Designing a minibinder against a bacterial nucleotidyltransferase

Our target is a bacterial protein of the nucleotidyltransferase family, or possibly one domain of it. The site combines loops rich in glycine and proline, charged side chains on strands, and a helical stretch bearing a histidine and a tryptophan.

Target sequence: MRLSDSSSLETVAVAVGEALANHGIRAILTGGACAGIYSGGLYSSQDVDFVLEGRVDPEELDAVMVGLGFARRGNRYVHPASPFWVEFPRGPLGVGADLNVRPVSLRSSDRTTLALSPTDSCRDRLAAFFHWSDRQSLAVAVEIAHRNEVDLARIRRWSESEGHQERLEEFERELERRRRET

Starting binder, 65 residues: MTKLEEIKEYYRRQGKRMAKERGADFEDLLEEALTNPDSENEDVKNLRKFMKLFAKKIKEFLEEQ

Folding the sequences together gives this model.
């Protein structure tokens, strides 16, 4: 697998995730890169984050990443031909205060990676809005929910359990507005 | 690493992620959150709220064990 400076975020993220899976490393795509894929590029991030679950041999992780042309620089992997760098936070996988999160397979062309579901990627962006007042994350959450089938009832129940009814209602209004524009 | 330790590390990572996204130093925000209950810094106030939620979830975890 060879990456170039013209490789998209989606191409890089899914290629990395598939390579890790092929070596028995359970890595789940999360964060801004995942949101970038589901939002059709509305969010632009150079960070590609994979949550590692289970035991991961650091030498085996390093070997997979080196095989893709990455070099380790502190807590991240960088590639001379790519603007994207990759980080591997340890599990558990979570969204806001919810630690009961099940990943899905994200398919891109002929490759797949484990990733947050569209529903959970939407919730992940909403958590940033709810807890950290990140309004750009609200816009991304709206786009994810517009472009994908998401479980709005689950999003509402979770938002209420996190204490953010008013901010959830703002999300719902923005989603309705976005849907009228199409 | 125990399950409790993993949960605690998860919440620390979420605080660090917030600080990074806000262009702030996590250790500075955390120190202010722990030492100045009257801080007017919005990021510090948001971190305090998240820490309360974190503490609630840890307590719930311990009660289920």
């Amino acid at each position: 697998m060879r990456l170039s400076d013209s490789s998209s975020l989606e191409t890089v993220a899914v290629a990395v995730g598939e390579a890790l899976a092929n070596h028995g490393i359970r890595a789940i795509l999360t964060g801004g890169a995942c949101a970038g894929i589901y939002s059709g590029g509305l969010y632009s991030s150079q960070d590609v984050d994979f949550v590692l679950e289970g035991r991961v041999d650091p030498e085996e992780l390093d070997a997979v990443m080196v095989g893709l042309g990455f070099a380790r620089r502190g807590n991240r992997y960088v590639h001379p031909a790519s603007p994207f760098w990759v980080e591997f936070p340890r599990g558990p996988l979570g969204v806001g205060a919810d630690l009961n999160v099940r990943p899905v397979s994200l398919r891109s062309s002929d490759r797949t990676t484990l990733a947050l579901s569209p529903t959970d990627s939407c919730r992940d962006r909403l958590a940033a809005f709810f807890h950290w007042s990140d309004r750009q994350s609200l816009a991304v959450a709206v786009e994810i929910a517009h472009r994908n089938e998401v479980d709005l009832a689950r999003i509402r129940r979770w938002s209420e359990s996190e204490g953010h009814q008013e901010r959830l209602e703002e999300f719902e209004r923005e989603l309705e507005r976005r849907r009228r524009e199409t | 690493m125990t399950k409790l330790e993993e949960i605690k590390e998860y919440y620390r990572r979420q605080g660090k992620r917030m600080a990074k996204e806000r262009g702030a130093d996590f250790e500075d925000l955390l120190e202010e959150a722990l030492t100045n209950p009257d801080s007017e810094n919005e990021d510090v106030k948001n971190l305090r709220k998240f820490m309360k939620l974190f503490a609630k979830k840890i307590k719930e975890f311990l009660e289920e064990q």

Nothing here has been made or tested, so every structure and binding effect is a prediction.

The binder meets the target with its first and third helices. Helix 1 runs along the target loop from Pro92 to Leu99 and past the charged residues, while helix 3 lies against target Ala97, His131 and Trp132. Each new design swaps binder residues in the best one so far, which we call the working design, and is compared with it.

Design 1. With Y10S and L53F, predicted binding is greatly improved. Serine in helix 1 gives up tyrosine's hydrogen bonds to the target loop backbone, but binder Tyr10's neighbours Arg13 and Gln14 form new ones. In helix 3, phenylalanine extends beyond target Ala97 to His131 and Glu162. Either swap could be responsible, and both enter the working design.

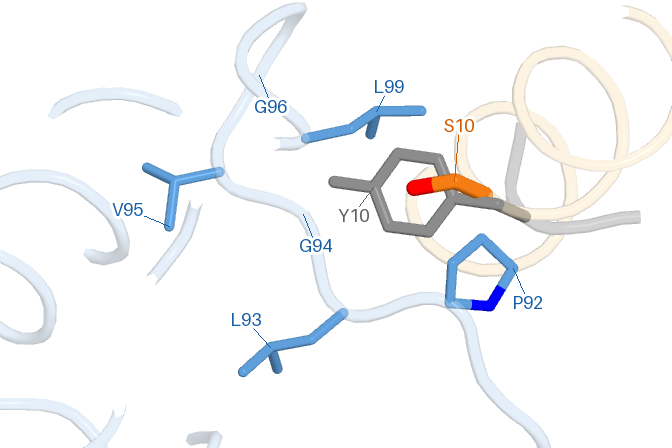
Y10S beside target Pro92, Gly94 and Leu99, with the old side chain gray, the new one orange and target residues blue. Throughout, dashed lines are the polar contacts of just the one model drawn; the discussion ignores those that don't recur across predictions.

Design 2. E9G and E21R make a far poorer predicted binder. Glycine loses contact with target Pro92 and may loosen helix 1. Arginine at 21 pairs with target Asp134, but turns glutamate's salt bridge with target Arg125 into a meeting of like charges. We keep neither swap.

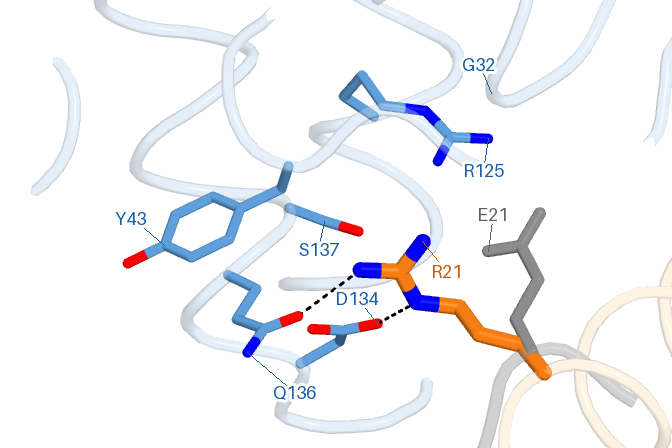
E21R with target Arg125, Asp134 and Gln136.

Design 3. For I7F and K20V, predicted affinity is lower. Phenylalanine at 7 adds target Ala97 to its contact with Leu99. Valine, short and uncharged, cannot replace the salt bridges from binder Lys20 to target Asp47 and Glu87, which seems the likelier cost. The working design stands.

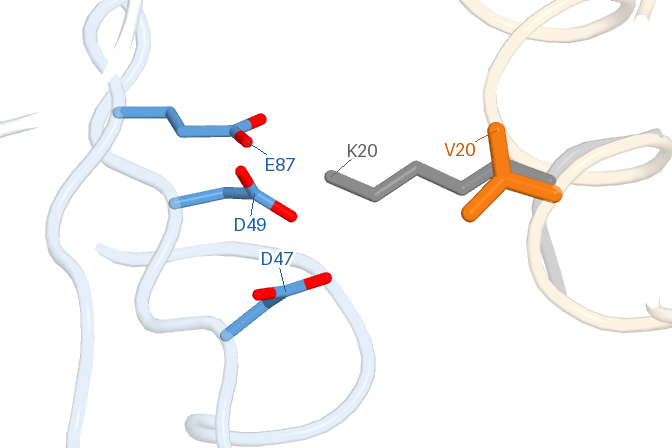
K20V with target Asp47, Asp49 and Glu87.

Design 4. The pair E9V and K20P ranks far worse and is dropped. No reliable binding arrangement emerges, so we have no new contacts to read. Proline removes lysine's charge and lacks the backbone NH that a helix needs, so it may disrupt helix 1.

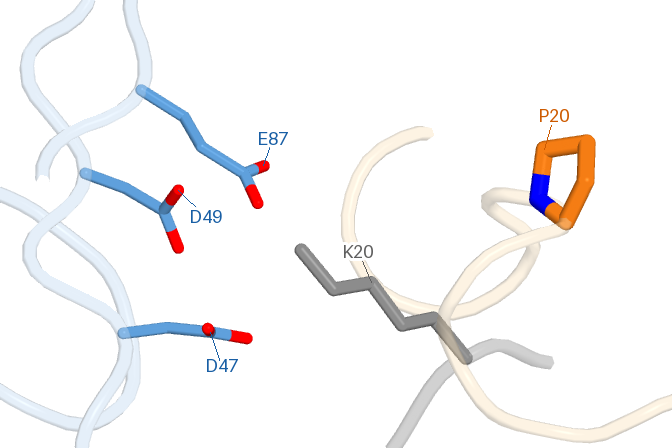
K20P, laid onto the earlier design's pose, near target Asp47 and Glu87.

Design 5. R13Y, on its own, is predicted to be helpful. Arginine hydrogen-bonds to the backbone of target Arg90 and Pro92. Tyrosine instead bonds to target Asp49 while still resting on Pro89, where a flat ring plausibly fits better than a flexible chain. It joins the working design.

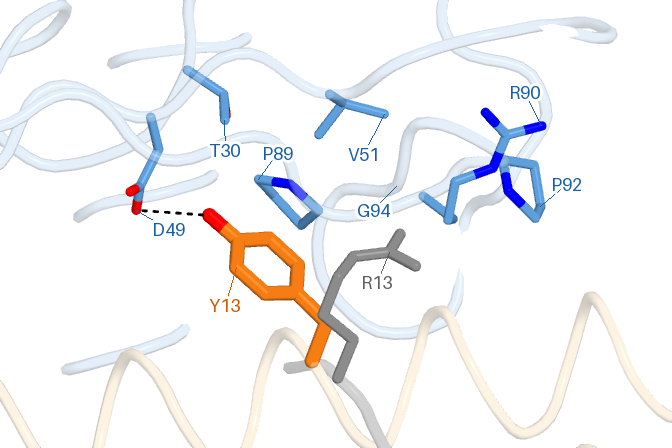
R13Y among target Thr30, Asp49, Pro89 and Arg90.

Design 6. G15A together with F50M gives a better predicted binder. Alanine only grazes target Trp132, as glycine does, and methionine keeps phenylalanine's contacts with target His131 and Trp132, so these contacts do not explain the gain. Alanine may steady helix 1, or flexible methionine may fit more comfortably. We carry both forward.

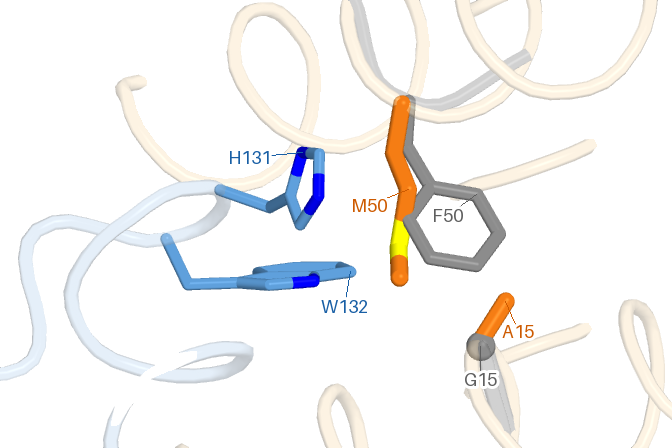
F50M and G15A near target His131 and Trp132.

Design 7. After E21S and L47F, predicted binding is reduced. Serine hydrogen-bonds to target Asp134 but forfeits the salt bridge to Arg125. Phenylalanine at 47 touches target Trp132 just as leucine does. The lost charge pair may be the cause, though the larger ring could also matter, and both swaps are set aside.

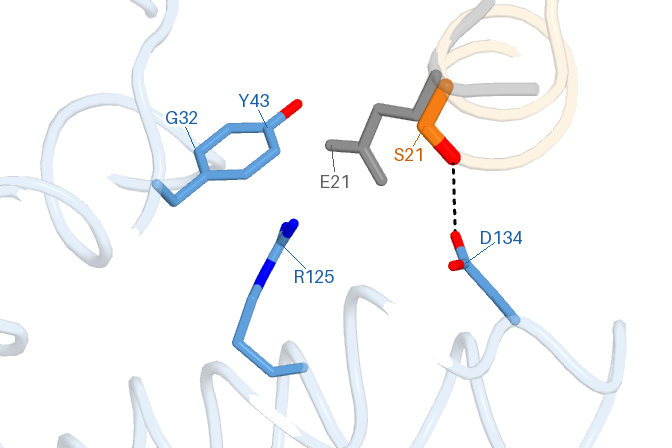
E21S with target Arg125 and Asp134.

Design 8. M1L and M18V lead to much lower predicted affinity. The binder's first residue hardly meets the target in either form. Binder Met18, however, spans target Ala127, Ala128 and Trp132, and valine loses Ala127. A short, branched side chain probably fills this space poorly, so the working design stays.

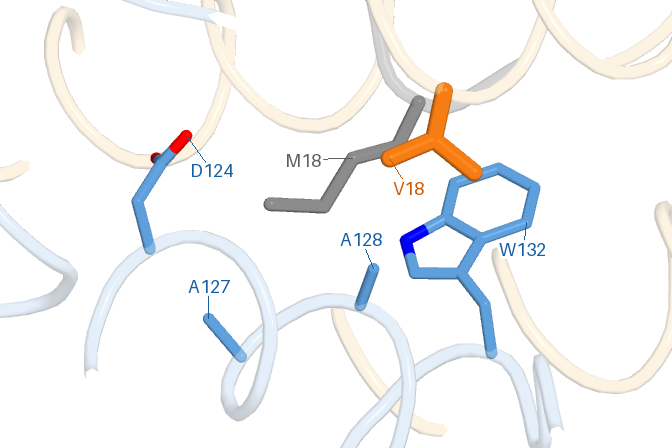
M18V against target Ala127, Ala128 and Trp132.

Design 9. Combining L29F with F53L is predicted to be very harmful. In helix 2, binder Leu29 touches target Trp132, whereas phenylalanine finds no lasting contact. Leucine at 53 keeps target Ala97 and Glu162 but loses His131. Both swaps thin the packing around the target's aromatic pair, and neither is kept.

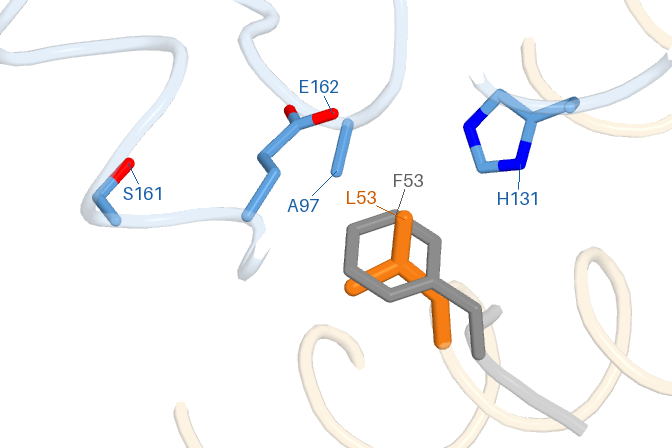
F53L with target Ala97, His131 and Glu162.

Design 10. E21I with F53Y ranks much worse. Isoleucine places a hydrophobic group against target Arg125 and Asp134, where glutamate has a salt bridge. Tyrosine preserves the ring's contacts and adds a hydrogen bond to target Glu162. Losing the charge at 21 may again be costly, but the hydroxyl is not tested separately. We discard the pair.

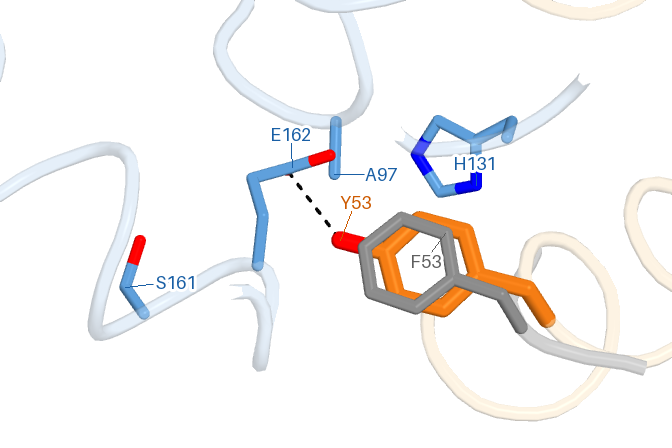
F53Y with target Ala97, His131 and Glu162.

Design 11. With Y13F alone, predicted binding is essentially unchanged. Phenylalanine lies against target Thr30, Asp49 and Pro89 as tyrosine does, without the hydrogen bond to Asp49. This suggests that the ring supplies most of the benefit here. The working design retains tyrosine.

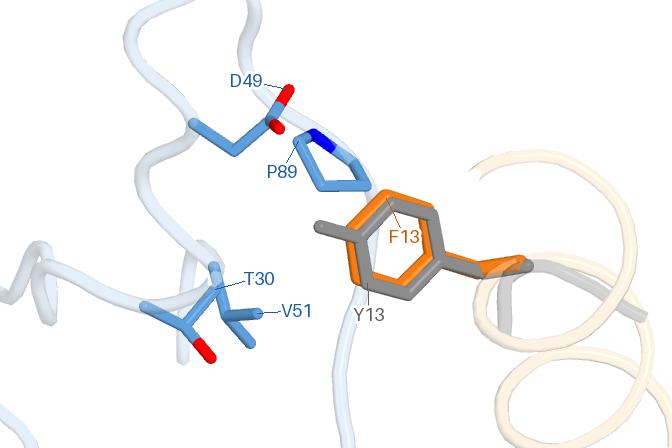
Y13F with target Thr30, Asp49 and Pro89.

Design 12. Y13N and K57L yield a much poorer predicted binder. Asparagine bonds to the backbone of target Arg90 but abandons the surface that the ring covers. Leucine at 57 loses lysine's hydrogen bond to the backbone of target Ser161 and only brushes Ala97. Either loss could matter, and we keep the earlier residues.

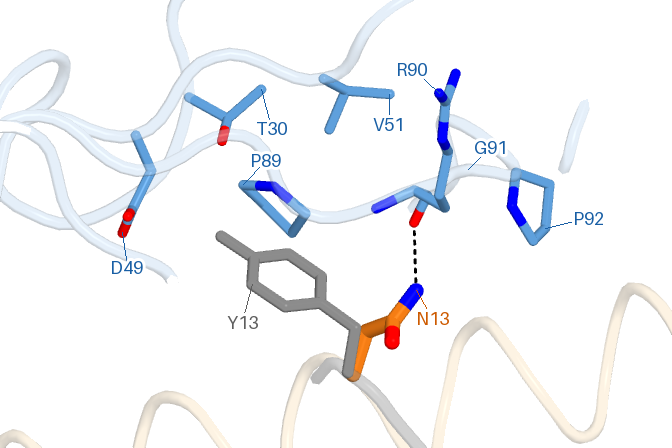
Y13N near target Asp49, Pro89 and Arg90.

Design 13. Predicted affinity falls with N46T and F53L. Threonine shifts the backbone hydrogen bond of binder Asn46 from target Trp132 to His131. Leucine at 53 once more fails to reach target His131. The two designs sharing F53L suggest that the ring is useful, although neither isolates it. The working design holds.

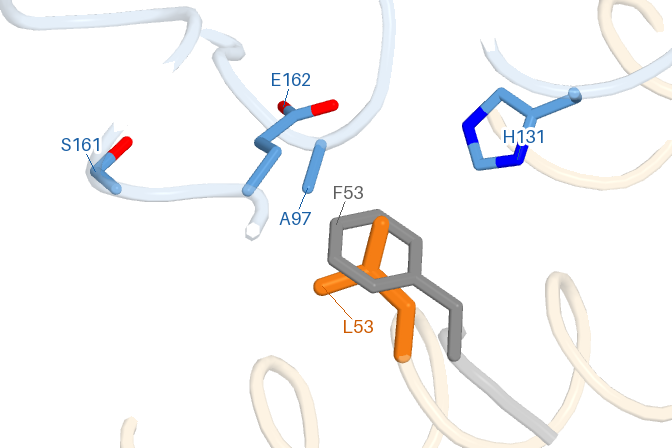
F53L beside target Ala97, His131 and Glu162.

Design 14. S10Y and M50F restore starting residues, and predicted binding is sharply reduced. Tyrosine regains its hydrogen bonds to the backbone of target Gly94, Val95 and Gly96, but binder Tyr11 loses its bond to target Ala97 and its contact with Leu99. Phenylalanine at 50 loses target Trp132. A bulky residue can apparently add contacts at its neighbours' expense, though either swap may be responsible. Both are dropped.

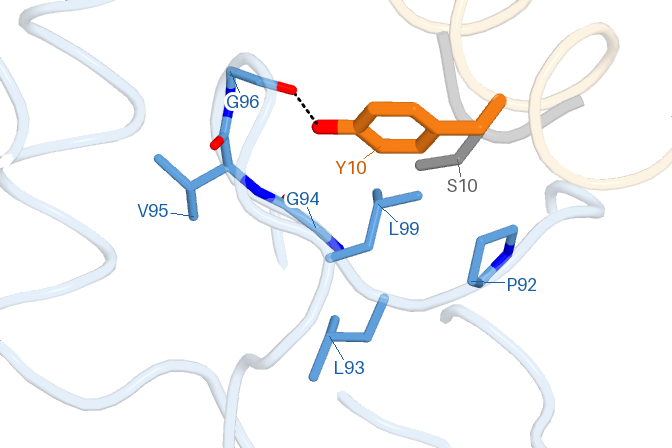
S10Y along the target loop from Pro92 to Leu99.

Design 15. R17Y plus F53R is predicted to be strongly harmful. Tyrosine replaces arginine's salt bridge to target Asp124 with a hydrogen bond. Arginine at 53 leaves target Ala97 and His131 for His164 and the backbone of Glu162 and Gly163. These new contacts seem not to repay the lost charge pair and ring packing, so the working design stays.

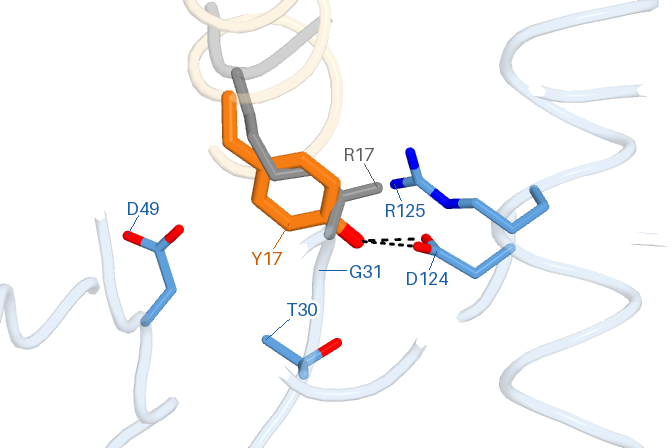
R17Y with target Gly31, Asp124 and Arg125.

Design 16. The single swap L47K ranks worse. Lysine still touches target Trp132, but binder Tyr11 loses its hold on target Ala97 and Leu99. A charge at this hydrophobic spot in helix 3 may unsettle how the whole binder sits. We keep leucine.

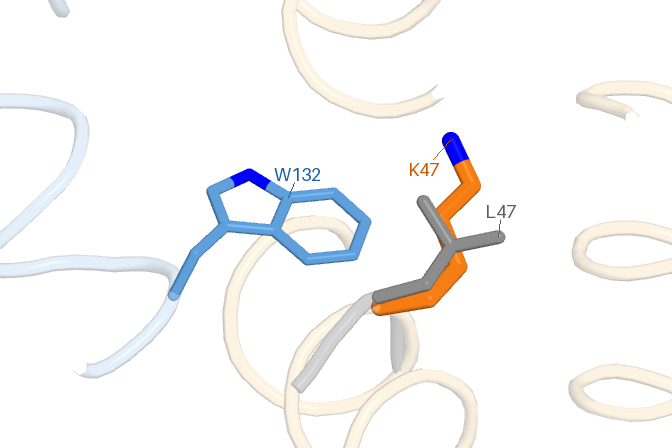
L47K beside target Trp132.

Design 17. Q14N lowers predicted affinity. Asparagine keeps the hydrogen bond to the backbone of target Gly96 but loses glutamine's packing against Val95 and Gly96, and binder Tyr13 loses target Thr30 and its bond to Asp49. With the same amide one carbon shorter, reach is the likely explanation. Glutamine remains.

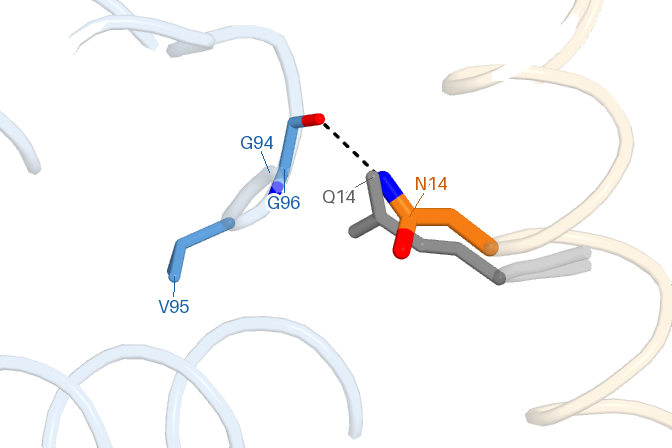
Q14N with target Gly94, Val95 and Gly96.

The best overall is design 6, which carries Y10S, R13Y, G15A, F50M and L53F. It is a far better predicted binder than the start, and its interface is modelled with confidence.

Final sequence: MTKLEEIKESYRYQAKRMAKERGADFEDLLEEALTNPDSENEDVKNLRKMMKFFAKKIKEFLEEQ

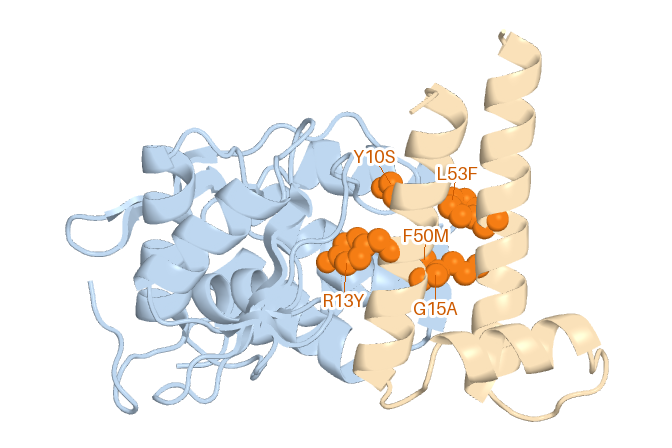
The final complex, with the target pale blue, the binder pale orange and side chains that differ from the start as orange spheres.

So what does this target want? Along its loop, the predictions favor a small residue at binder position 10, Tyr11 against target Ala97 and Leu99, and glutamine at 14 to reach target Val95 and Gly96. Position 13 suits an aromatic ring over target Thr30, Asp49 and Pro89, with the hydroxyl optional.

Further along helix 1, they favor matched charges: binder Arg17 with target Asp124, binder Lys20 with target Asp47 and Glu87, and binder Glu21 with target Arg125. Around target His131 and Trp132, they favor hydrophobic packing from binder Met18, Leu29, Leu47, Met50 and Phe53, with backbone hydrogen bonds nearby from binder Asn46 and Lys57.

The evidence is most direct at 13, 14 and 47, where swaps come singly, and the rest is inferred from pairs and contacts. The predictions argue against giving up the salt bridges, shortening the side chains at 14 or 18, putting lysine at 47, or introducing proline or glycine into helix 1.